The target is a bacterial HPr family phosphocarrier protein.

Target sequence: MECEVTVTILNRLGLHARPACRFAQKASEFNADVWLVKDGKRVDGKNILEILTFACPCGSILKVVADGIDADRAVTDLRTLVENRFGELD

Starting antibody Fv, numbered sequentially along each chain: VH: EVKLVESGGGLVQPGGSRKLSCAASGFTVSKYIMAWVRQAPGKGPEWVAFIYPNENDAYYADTVTGRFTISRENAKNTLYLEMSSLRSEDTAMYYCARRPKRTANGIEESYWGQGTSVTVSS VL: DVVMTQTPLSLPVSLGDQASISCRSSQSLLSSSGINRLHWYLQKPGQSPKLLIYKASNRESGVPDRFSGSGSGTDFTLKISRVEAEDLGVYFCSQDRYYPLTFGGGTKLEIK

Predicted complex (target, then binder):
């Protein structure tokens, strides 16, 4: 099963090392494969170093794509993580 | 070394209850998707239930929904399967399993225990 | 549910033979990213199933290179280039793209 959602980076500092780590850790809780997609590029959503190659400042729009048995739950939970600014206050 | 050791099987009357345990060593149970898988004699395996890291969320096969509960006890590094309203078709070998997770080398690893037998017969 | 159909159900061989086992799924297991969520297990007599091949063609750690997986979408094949005694048992394909996870009915590899 393949699922996707579009998300906007809302935290002030963007997708820097701490949010990338939190995203990869959360993605790794799921059996599904997880990808981040921006501007035709795709990176492994479970790999912190690959996520950091995306250079996503605040306001960036990207897709979370998941494929596997829990893909719907993966995109839902990962969207929530992004929308909550990865737990950052600003 | 990763090890998974199941216990708690045996003979049970229809309508009865049984609690299976899986003692895990070599890894932290709460960091992985853990599962129970059963295999009836002469048949292929069937995934029974999964439990997710950090939120205790679980998925169940339709064949066991409402009758079985997967849980874990982090202090003991142990996975459980509580079974109620048992039927003859629940007769199987029950395996504890750790779902595949990518290693640092990109390899996916999966581990199963040796199983504990549950026989539902009057 | 995704139905996994294996052929043959029983495969008698002599040691040293090549063996080929087929698995067909009722739905495509190929993702848009090019990943086939099809896996192969071997269950030796008296043992639990063990993962051999994951995502159609990747050997699990410790699996000899005489095992190879191929195929995509709905049709998959496991080949053993030279069967050894330790390879005997029941082979299962499985999918984890769709809930519920399903296994094939098995192919018993046995001595002629």
């Amino acid at each position: 099963m393949e699922c996707e959602v579009t998300v906007t980076i809302l935290n002030r500092l963007g997708l820097h090392a701490r949010p990338a780590c939190r995203f990869a850790q959360k993605a790794s809780e799921f059996n599904a494969d997880v990808w981040l997609v921006k501007d035709g590029k795709r990176v492994d959503g479970k790999n912190i170093l690959e996520i950091l190659t995306f250079a996503c400042p605040c306001g960036s729009i990207l897709k979370v794509v998941a494929d596997g048995i829990d893909a719907d739950r993966a995109v839902t939970d990962l969207r929530t993580l992004v929308e909550n600014r990865f737990g950052e206050l600003d | 070394e990763v090890k998974l050791v199941e216990s708690g099987g045996g003979l049970v009357q229809p309508g009865g209850s049984r609690k299976l345990s899986c003692a895990a060593s070599g890894f932290t149970v709460s960091k992985y998707i853990m599962a129970w898988v059963r295999q009836a004699p002469g048949k292929g395996p069937e995934w029974v239930a999964f439990i997710y890291p950090n939120e205790n969320d679980a998925y169940y096969a339709d064949t066991v929904t409402g009758r079985f509960t997967i849980s874990r006890e982090n202090a003991k590094n142990t996975l459980y399967l509580e079974m109620s309203s048992l039927r003859s078709e629940d007769t199987a070998m029950y395996y504890c399993a750790r779902r595949p997770k990518r290693t640092a080398n990109g390899i996916e690893e999966s581990y199963w225990g040796q199983g504990t037998s549950v026989t539902v017969s009057s | 549910d995704v139905v996994m159909t294996q052929t043959p159900l029983s495969l008698p061989v002599s040691l040293g033979d090549q063996a080929s086992i087929s698995c067909r799924s009722s739905q495509s297991l190929l993702s848009s990213s090019g990943i086939n969520r099809l896996h192969w297990y071997l269950q030796k007599p008296g043992q639990s199933p063990k993962l051999l091949i994951y995502k159609a063609s990747n050997r699990e750690s410790g699996v000899p290179d005489r095992f190879s997986g191929s195929g995509s979408g709905t049709d998959f094949t496991l080949k053993i280039s030279r069967v050894e005694a330790e390879d005997l048992g029941v082979y299962f394909c499985s999918q984890d793209r769709y809930y519920p996870l399903t296994f094939g009915g098995g192919t018993k590899l046995e001595i002629k």

All structures and binding outcomes described here are computational predictions, not measurements.

## Light-chain Y99L

The mutation Y99L replaces a light-chain CDR-L3 tyrosine that only grazes target I69. Against the target, it makes for a far better predicted binder and becomes the baseline, the design on which further mutations are made. The leucine rests against target M1, and the antibody shifts. Heavy-chain I33 moves from target F30 to I69 and D70, and heavy-chain R99 replaces heavy-chain F50 against target I69. The smaller side chain probably permits a better seating of the whole interface.

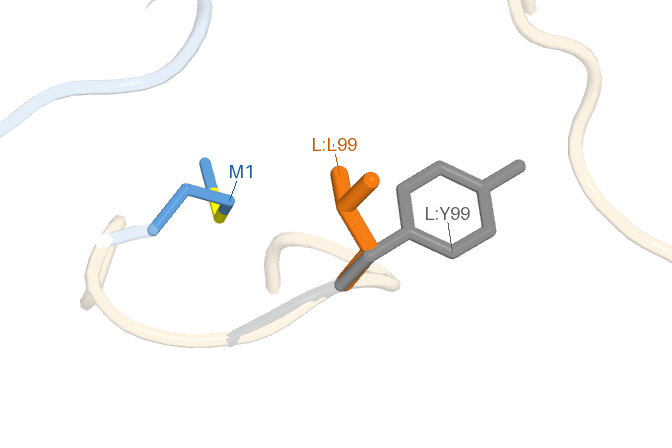
Light-chain Y99L beside target M1, with the old binder laid onto the new pose (old side chain gray, new orange, target residues blue). Here and below, any dashes link polar atoms that lie close in one sampled model; some don't hold up in repeat predictions, and the text doesn't count them.

## Heavy-chain N56D and A104F

This mutant pairs heavy-chain N56D, at a CDR-H2 position with no lasting target contact, with A104F in CDR-H3, where the backbone hydrogen-bonds to target S28. With both engineered in, the target is predicted to find the antibody a tighter partner, and both join the baseline. Heavy-chain F104 keeps the backbone bond and lies against Q25 on a target helix, while heavy-chain D56 remains unengaged. The surface buried by the ring is a plausible cause, although neither mutation is tested alone.

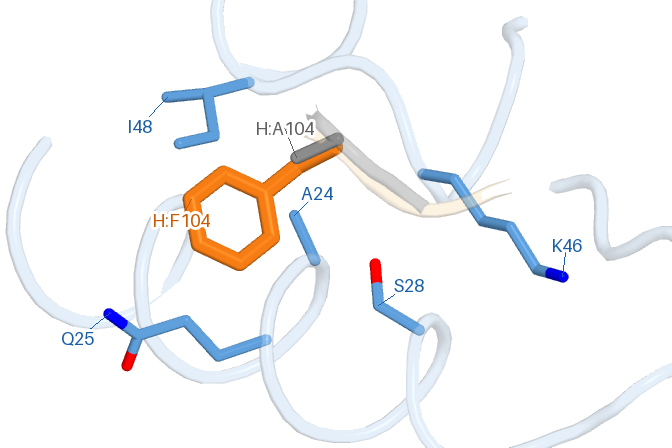
Heavy-chain A104F with target A24, Q25, S28, K46 and I48.

## Light-chain R97Y

Light-chain R97 in CDR-L3 forms a salt bridge with target E2 and a backbone hydrogen bond with M1. R97Y is expected to leave binding about as it is, and is not kept. The tyrosine hydrogen-bonds to target D67 and the M1 backbone and lies against D67 and G68. The antibody also shifts, drawing heavy-chain I33 and R99 off target I69, so gains and losses appear to cancel.

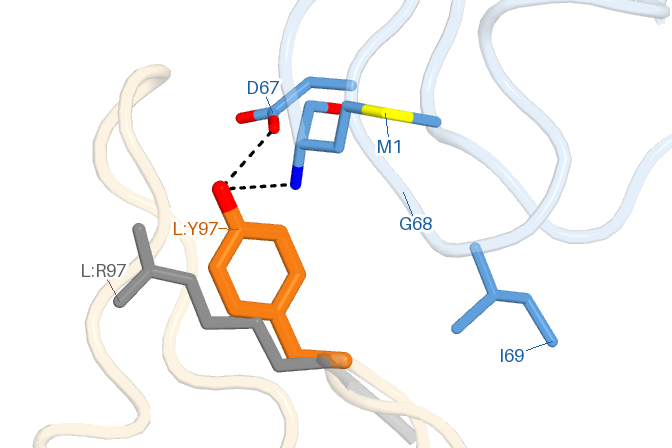
Light-chain R97Y with target M1, D67, G68 and I69, the old binder laid onto the new pose.

## Heavy-chain R99G

Heavy-chain R99G removes a CDR-H3 side chain that leans on target I69. It makes for a worse predicted binder, so the baseline stands. Glycine only brushes target N31, and light-chain L101 also loses target I69. The arginine's long aliphatic stem probably helps cover that hydrophobic residue, and glycine may also loosen the loop.

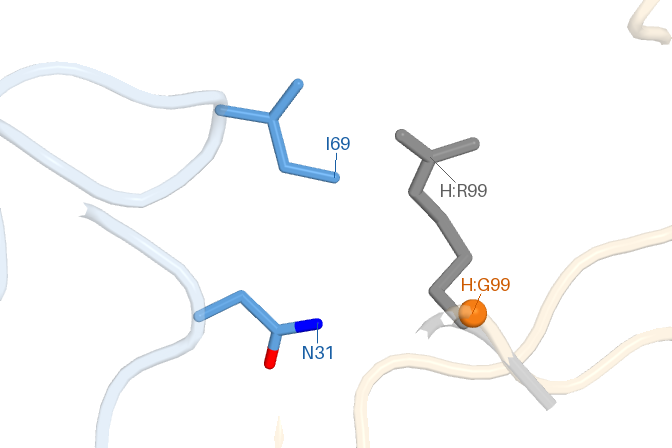
Heavy-chain R99G with target N31 and I69.

## Heavy-chain F104V and light-chain L101N

Heavy-chain F104 contacts target Q25 and S28, and light-chain L101 sits against target I69. If F104V and L101N are engineered in, the target is predicted to find a far looser partner, and neither is retained. The valine holds no lasting contact, the asparagine scarcely reaches target I69, and a shift pulls heavy-chain I33 and R99 off that residue too. Lost nonpolar contact at both sites is a likely cause, but the two effects cannot be separated.

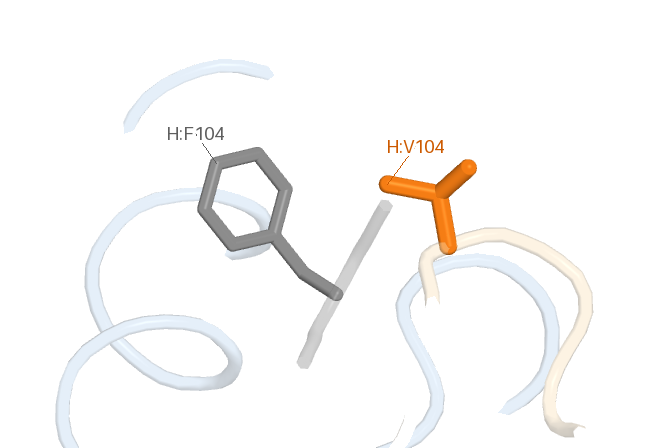
Heavy-chain F104V, with the old binder laid onto the new pose and no target residue near enough to draw.

## Heavy-chain P100S and light-chain S31D

Heavy-chain P100 hydrogen-bonds through its backbone to target N31, while light-chain S31 in CDR-L1 touches target E2 and hydrogen-bonds to D67. Together, P100S and S31D are expected to weaken binding greatly, and both are dropped. Heavy-chain S100 keeps the backbone bond, but light-chain D31 puts a negative charge against target D67, and neighbouring CDR-L1 contacts are lost. Repulsion is a reasonable explanation, though losing the proline's rigidity may contribute.

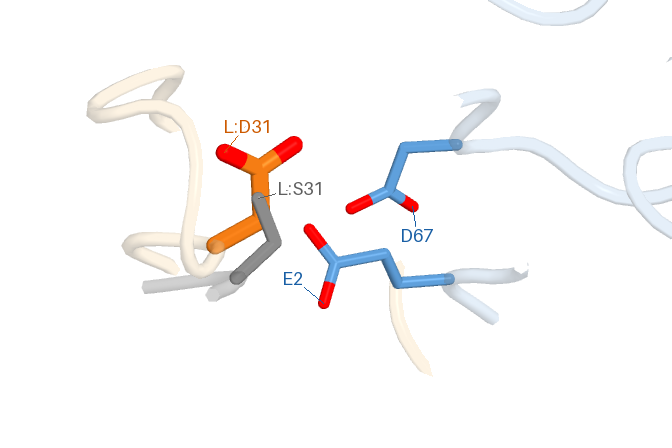
Light-chain S31D with target E2 and D67.

## Light-chain S33W and D96I

Light-chain S33 touches target W35 and hydrogen-bonds to D67 and, through its backbone, R42. Light-chain D96 only skims target M1 and I69. Combining S33W with D96I makes for a worse predicted binder, leaving the baseline unchanged. The tryptophan reaches target V37, R42 and V65, while the isoleucine finds no stable partner. Light-chain positions 31 and 33 both lose their hydrogen bonds to target D67, which the added bulk may fail to repay, although D96I could share responsibility.

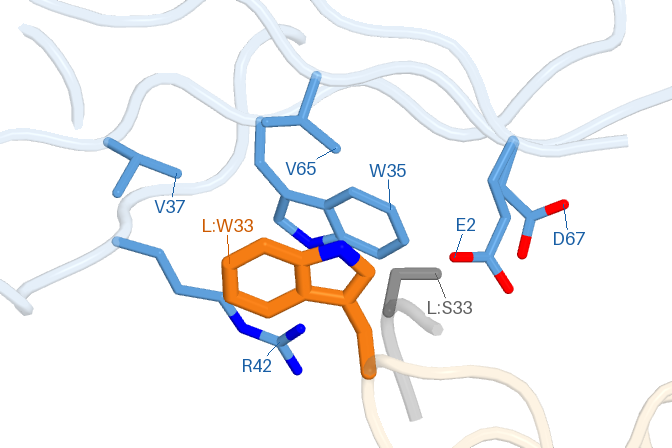
Light-chain S33W with target E2, W35, V37, R42, V65 and D67.

## Heavy-chain Y52N

Heavy-chain Y52 in CDR-H2 lies against target D70 and R73. With Y52N engineered in, the antibody is predicted to be a looser partner, so the tyrosine stays. Asparagine retains only target R73, and light-chain L101 parts from target I69. A short amide probably cannot span the surface that the ring covers.

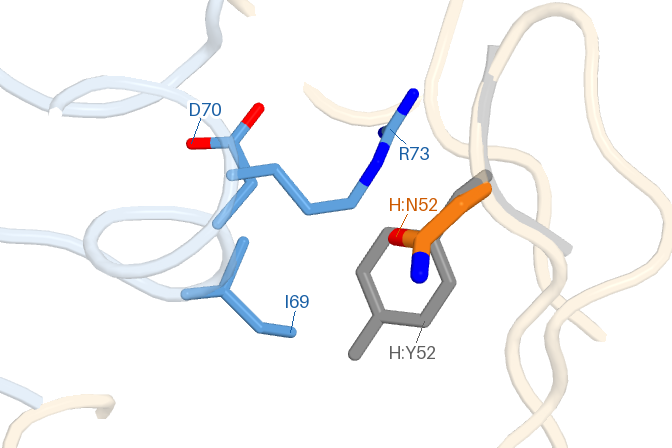
Heavy-chain Y52N with target I69, D70 and R73.

## Heavy-chain E55S

Heavy-chain E55, also in CDR-H2, forms a salt bridge with target R73. E55S is expected to leave binding essentially as it is, and is not carried forward. Serine hardly reaches the arginine. The bridge seems dispensable, perhaps because heavy-chain D57 can also pair with target R73.

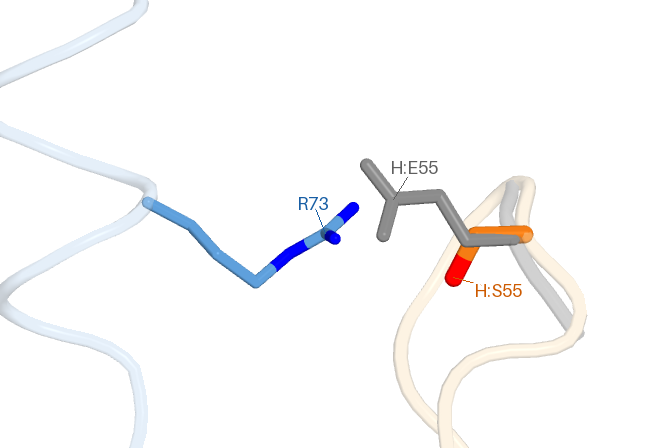
Heavy-chain E55S with target R73.

## Heavy-chain I33F and R102V

Heavy-chain I33 in CDR-H1 nestles among target N31, I69 and D70. Heavy-chain R102 in CDR-H3 forms salt bridges with target D33 and D44 and lies along K46. Together, I33F and R102V make for a far worse predicted binder and are discarded. The phenylalanine misses target I69, and the valine keeps only a backbone hydrogen bond to target K46. Both a poorly fitting ring and the lost charge pairing may matter.

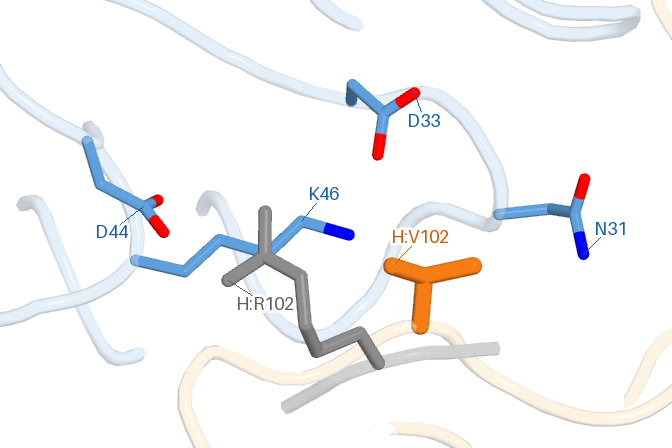
Heavy-chain R102V with target N31, D33, D44 and K46.

## Heavy-chain P53A

Heavy-chain P53 in CDR-H2 makes only glancing contact with target E29. If P53A is engineered in, the target is predicted to find a tighter partner, and the mutation joins the baseline. Alanine is just as marginal a contact, but heavy-chain F50, E55 and F104 settle against target I69, R73 and A24, respectively, while light-chain L101 leaves target I69. The benefit appears indirect, perhaps because removing the proline lets the loop relax.

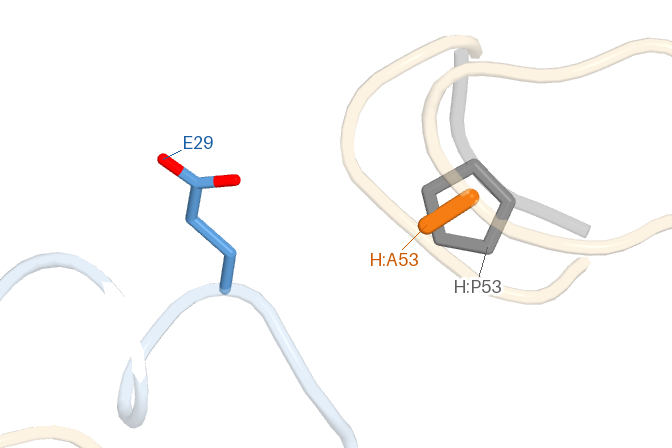
Heavy-chain P53A with target E29.

## Heavy-chain Y52L

Heavy-chain Y52L puts an aliphatic side chain in place of the ring that spans target D70 and R73. It is expected to weaken binding and is not adopted. Leucine touches only target D70, and the salt bridge from heavy-chain E55 to target R73 is lost. Hydrophobicity alone seems insufficient here without the reach and flat face of tyrosine.

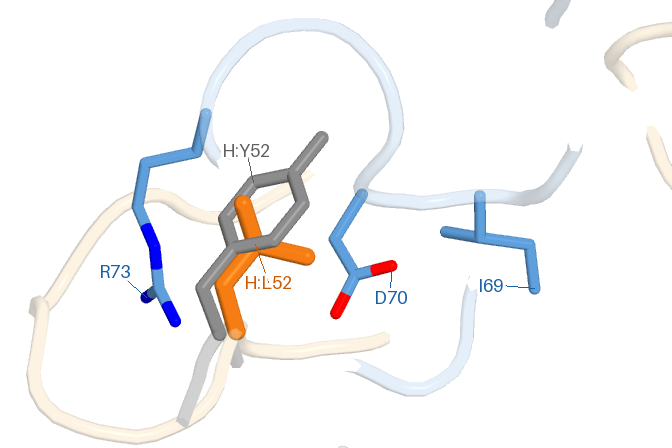
Heavy-chain Y52L with target I69, D70 and R73.

## Heavy-chain I33H

Heavy-chain I33H changes only the isoleucine that meets target N31, I69 and D70. Against the target, it makes for a far worse predicted binder, and the baseline stands. Histidine hydrogen-bonds to target D70 but gives up N31 and I69, and heavy-chain R99 also loses target I69. A polar ring is probably a poor substitute for a compact hydrophobic group at this site.

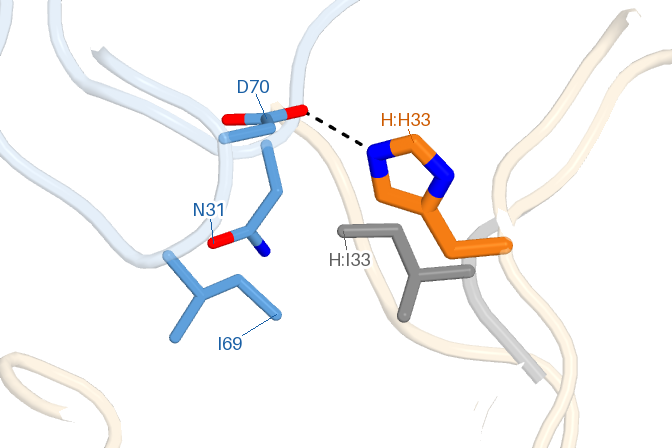
Heavy-chain I33H with target N31, I69 and D70.

## Heavy-chain I33Y

Heavy-chain I33Y places a larger ring at the same position, where isoleucine touches target N31, I69 and D70. The target is predicted to find this mutant a far looser partner, so isoleucine remains. Tyrosine keeps all those contacts and adds a hydrogen bond to target D70, so the contacts do not explain the result. Taken with the histidine and phenylalanine mutants, it suggests that the site accommodates rings poorly.

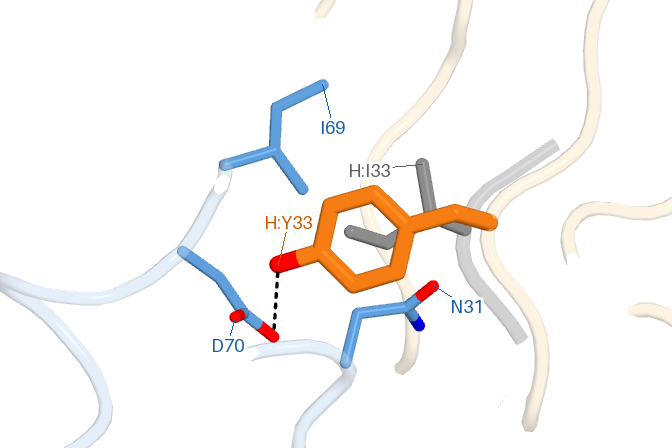
Heavy-chain I33Y with target N31, I69 and D70.

## Heavy-chain Y52N beside A53

Heavy-chain Y52N again removes the ring from target D70 and R73, now in a baseline carrying heavy-chain P53A. It is again expected to weaken binding and is left out. Asparagine merely brushes target D70, and heavy-chain D57 loses its salt bridge to target R73. As the leucine mutant also suggests, tyrosine may help hold that arginine near the acidic residues of CDR-H2.

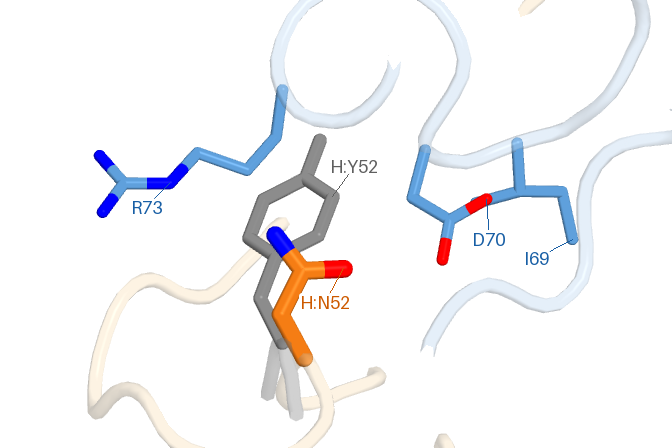
Heavy-chain Y52N with target I69, D70 and R73.

## Light-chain S31H

Light-chain S31H replaces the serine that touches target E2 and hydrogen-bonds to D67. It makes for a worse predicted binder and is not kept. Histidine hydrogen-bonds to target E2 and rests on W35 and D67, but the hydrogen bond to D67 goes, as do those from light-chain S32 to target E2. As with aspartate, a larger side chain seems to disturb the polar network of CDR-L1.

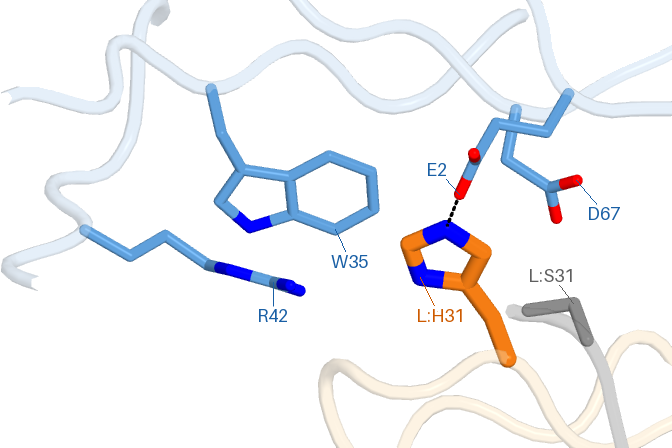
Light-chain S31H with target E2, W35, R42 and D67.

## Heavy-chain D57S

Heavy-chain D57 in CDR-H2 forms a salt bridge with target R73. If D57S is engineered in, the target is predicted to find an essentially unchanged partner, and the baseline keeps its aspartate. Serine hydrogen-bonds to target R73, which probably compensates while heavy-chain E55 still supplies a nearby negative charge.

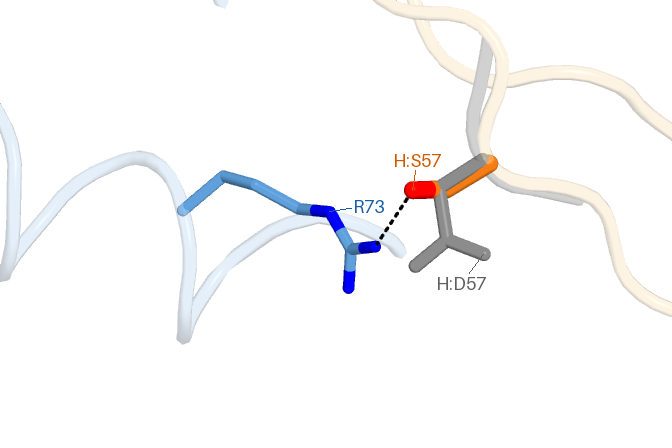
Heavy-chain D57S with target R73.

## The resulting design

The best design carries light-chain Y99L and heavy-chain P53A, N56D and A104F. It is predicted to bind far better than the starting antibody, and its interface is modelled with confidence.

Final sequence: VH: EVKLVESGGGLVQPGGSRKLSCAASGFTVSKYIMAWVRQAPGKGPEWVAFIYANEDDAYYADTVTGRFTISRENAKNTLYLEMSSLRSEDTAMYYCARRPKRTFNGIEESYWGQGTSVTVSS VL: DVVMTQTPLSLPVSLGDQASISCRSSQSLLSSSGINRLHWYLQKPGQSPKLLIYKASNRESGVPDRFSGSGSGTDFTLKISRVEAEDLGVYFCSQDRYLPLTFGGGTKLEIK

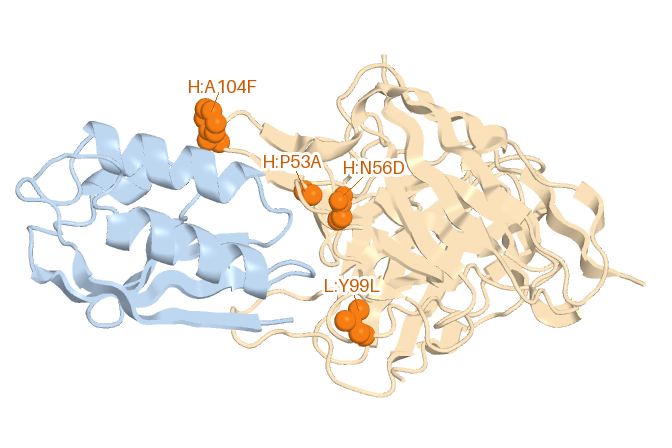
The whole final complex, with the target pale blue, the binder pale orange and the side chains that differ from the start as orange spheres.

The predictions favor a binder that fits closely around target N31, I69 and D70. On the heavy chain, this means a compact, branched isoleucine at position 33, a tyrosine at 52 that extends to target R73, and the long arginine side chain at 99. Leucine at light-chain 99, against target M1, and alanine at heavy-chain 53 appear to help seat this core. Phenylalanine at heavy-chain 104 seems to suit the target helix at A24 and Q25, though the evidence comes from paired mutations.

Around the core, the favored design meets acidic target residues with small hydroxyls and positive charges. Light-chain S31, S32 and S33 engage target E2 and D67, light-chain R37 and K55 pair with target D33, and heavy-chain R102 bridges target D33 and D44. Heavy-chain E55 and D57 each tolerate serine, and light-chain R97 tolerates tyrosine. The predictions disfavor rings at heavy-chain 33, smaller nonaromatic residues at heavy-chain 52, glycine at heavy-chain 99, and added bulk, or probably negative charge, at light-chain 31.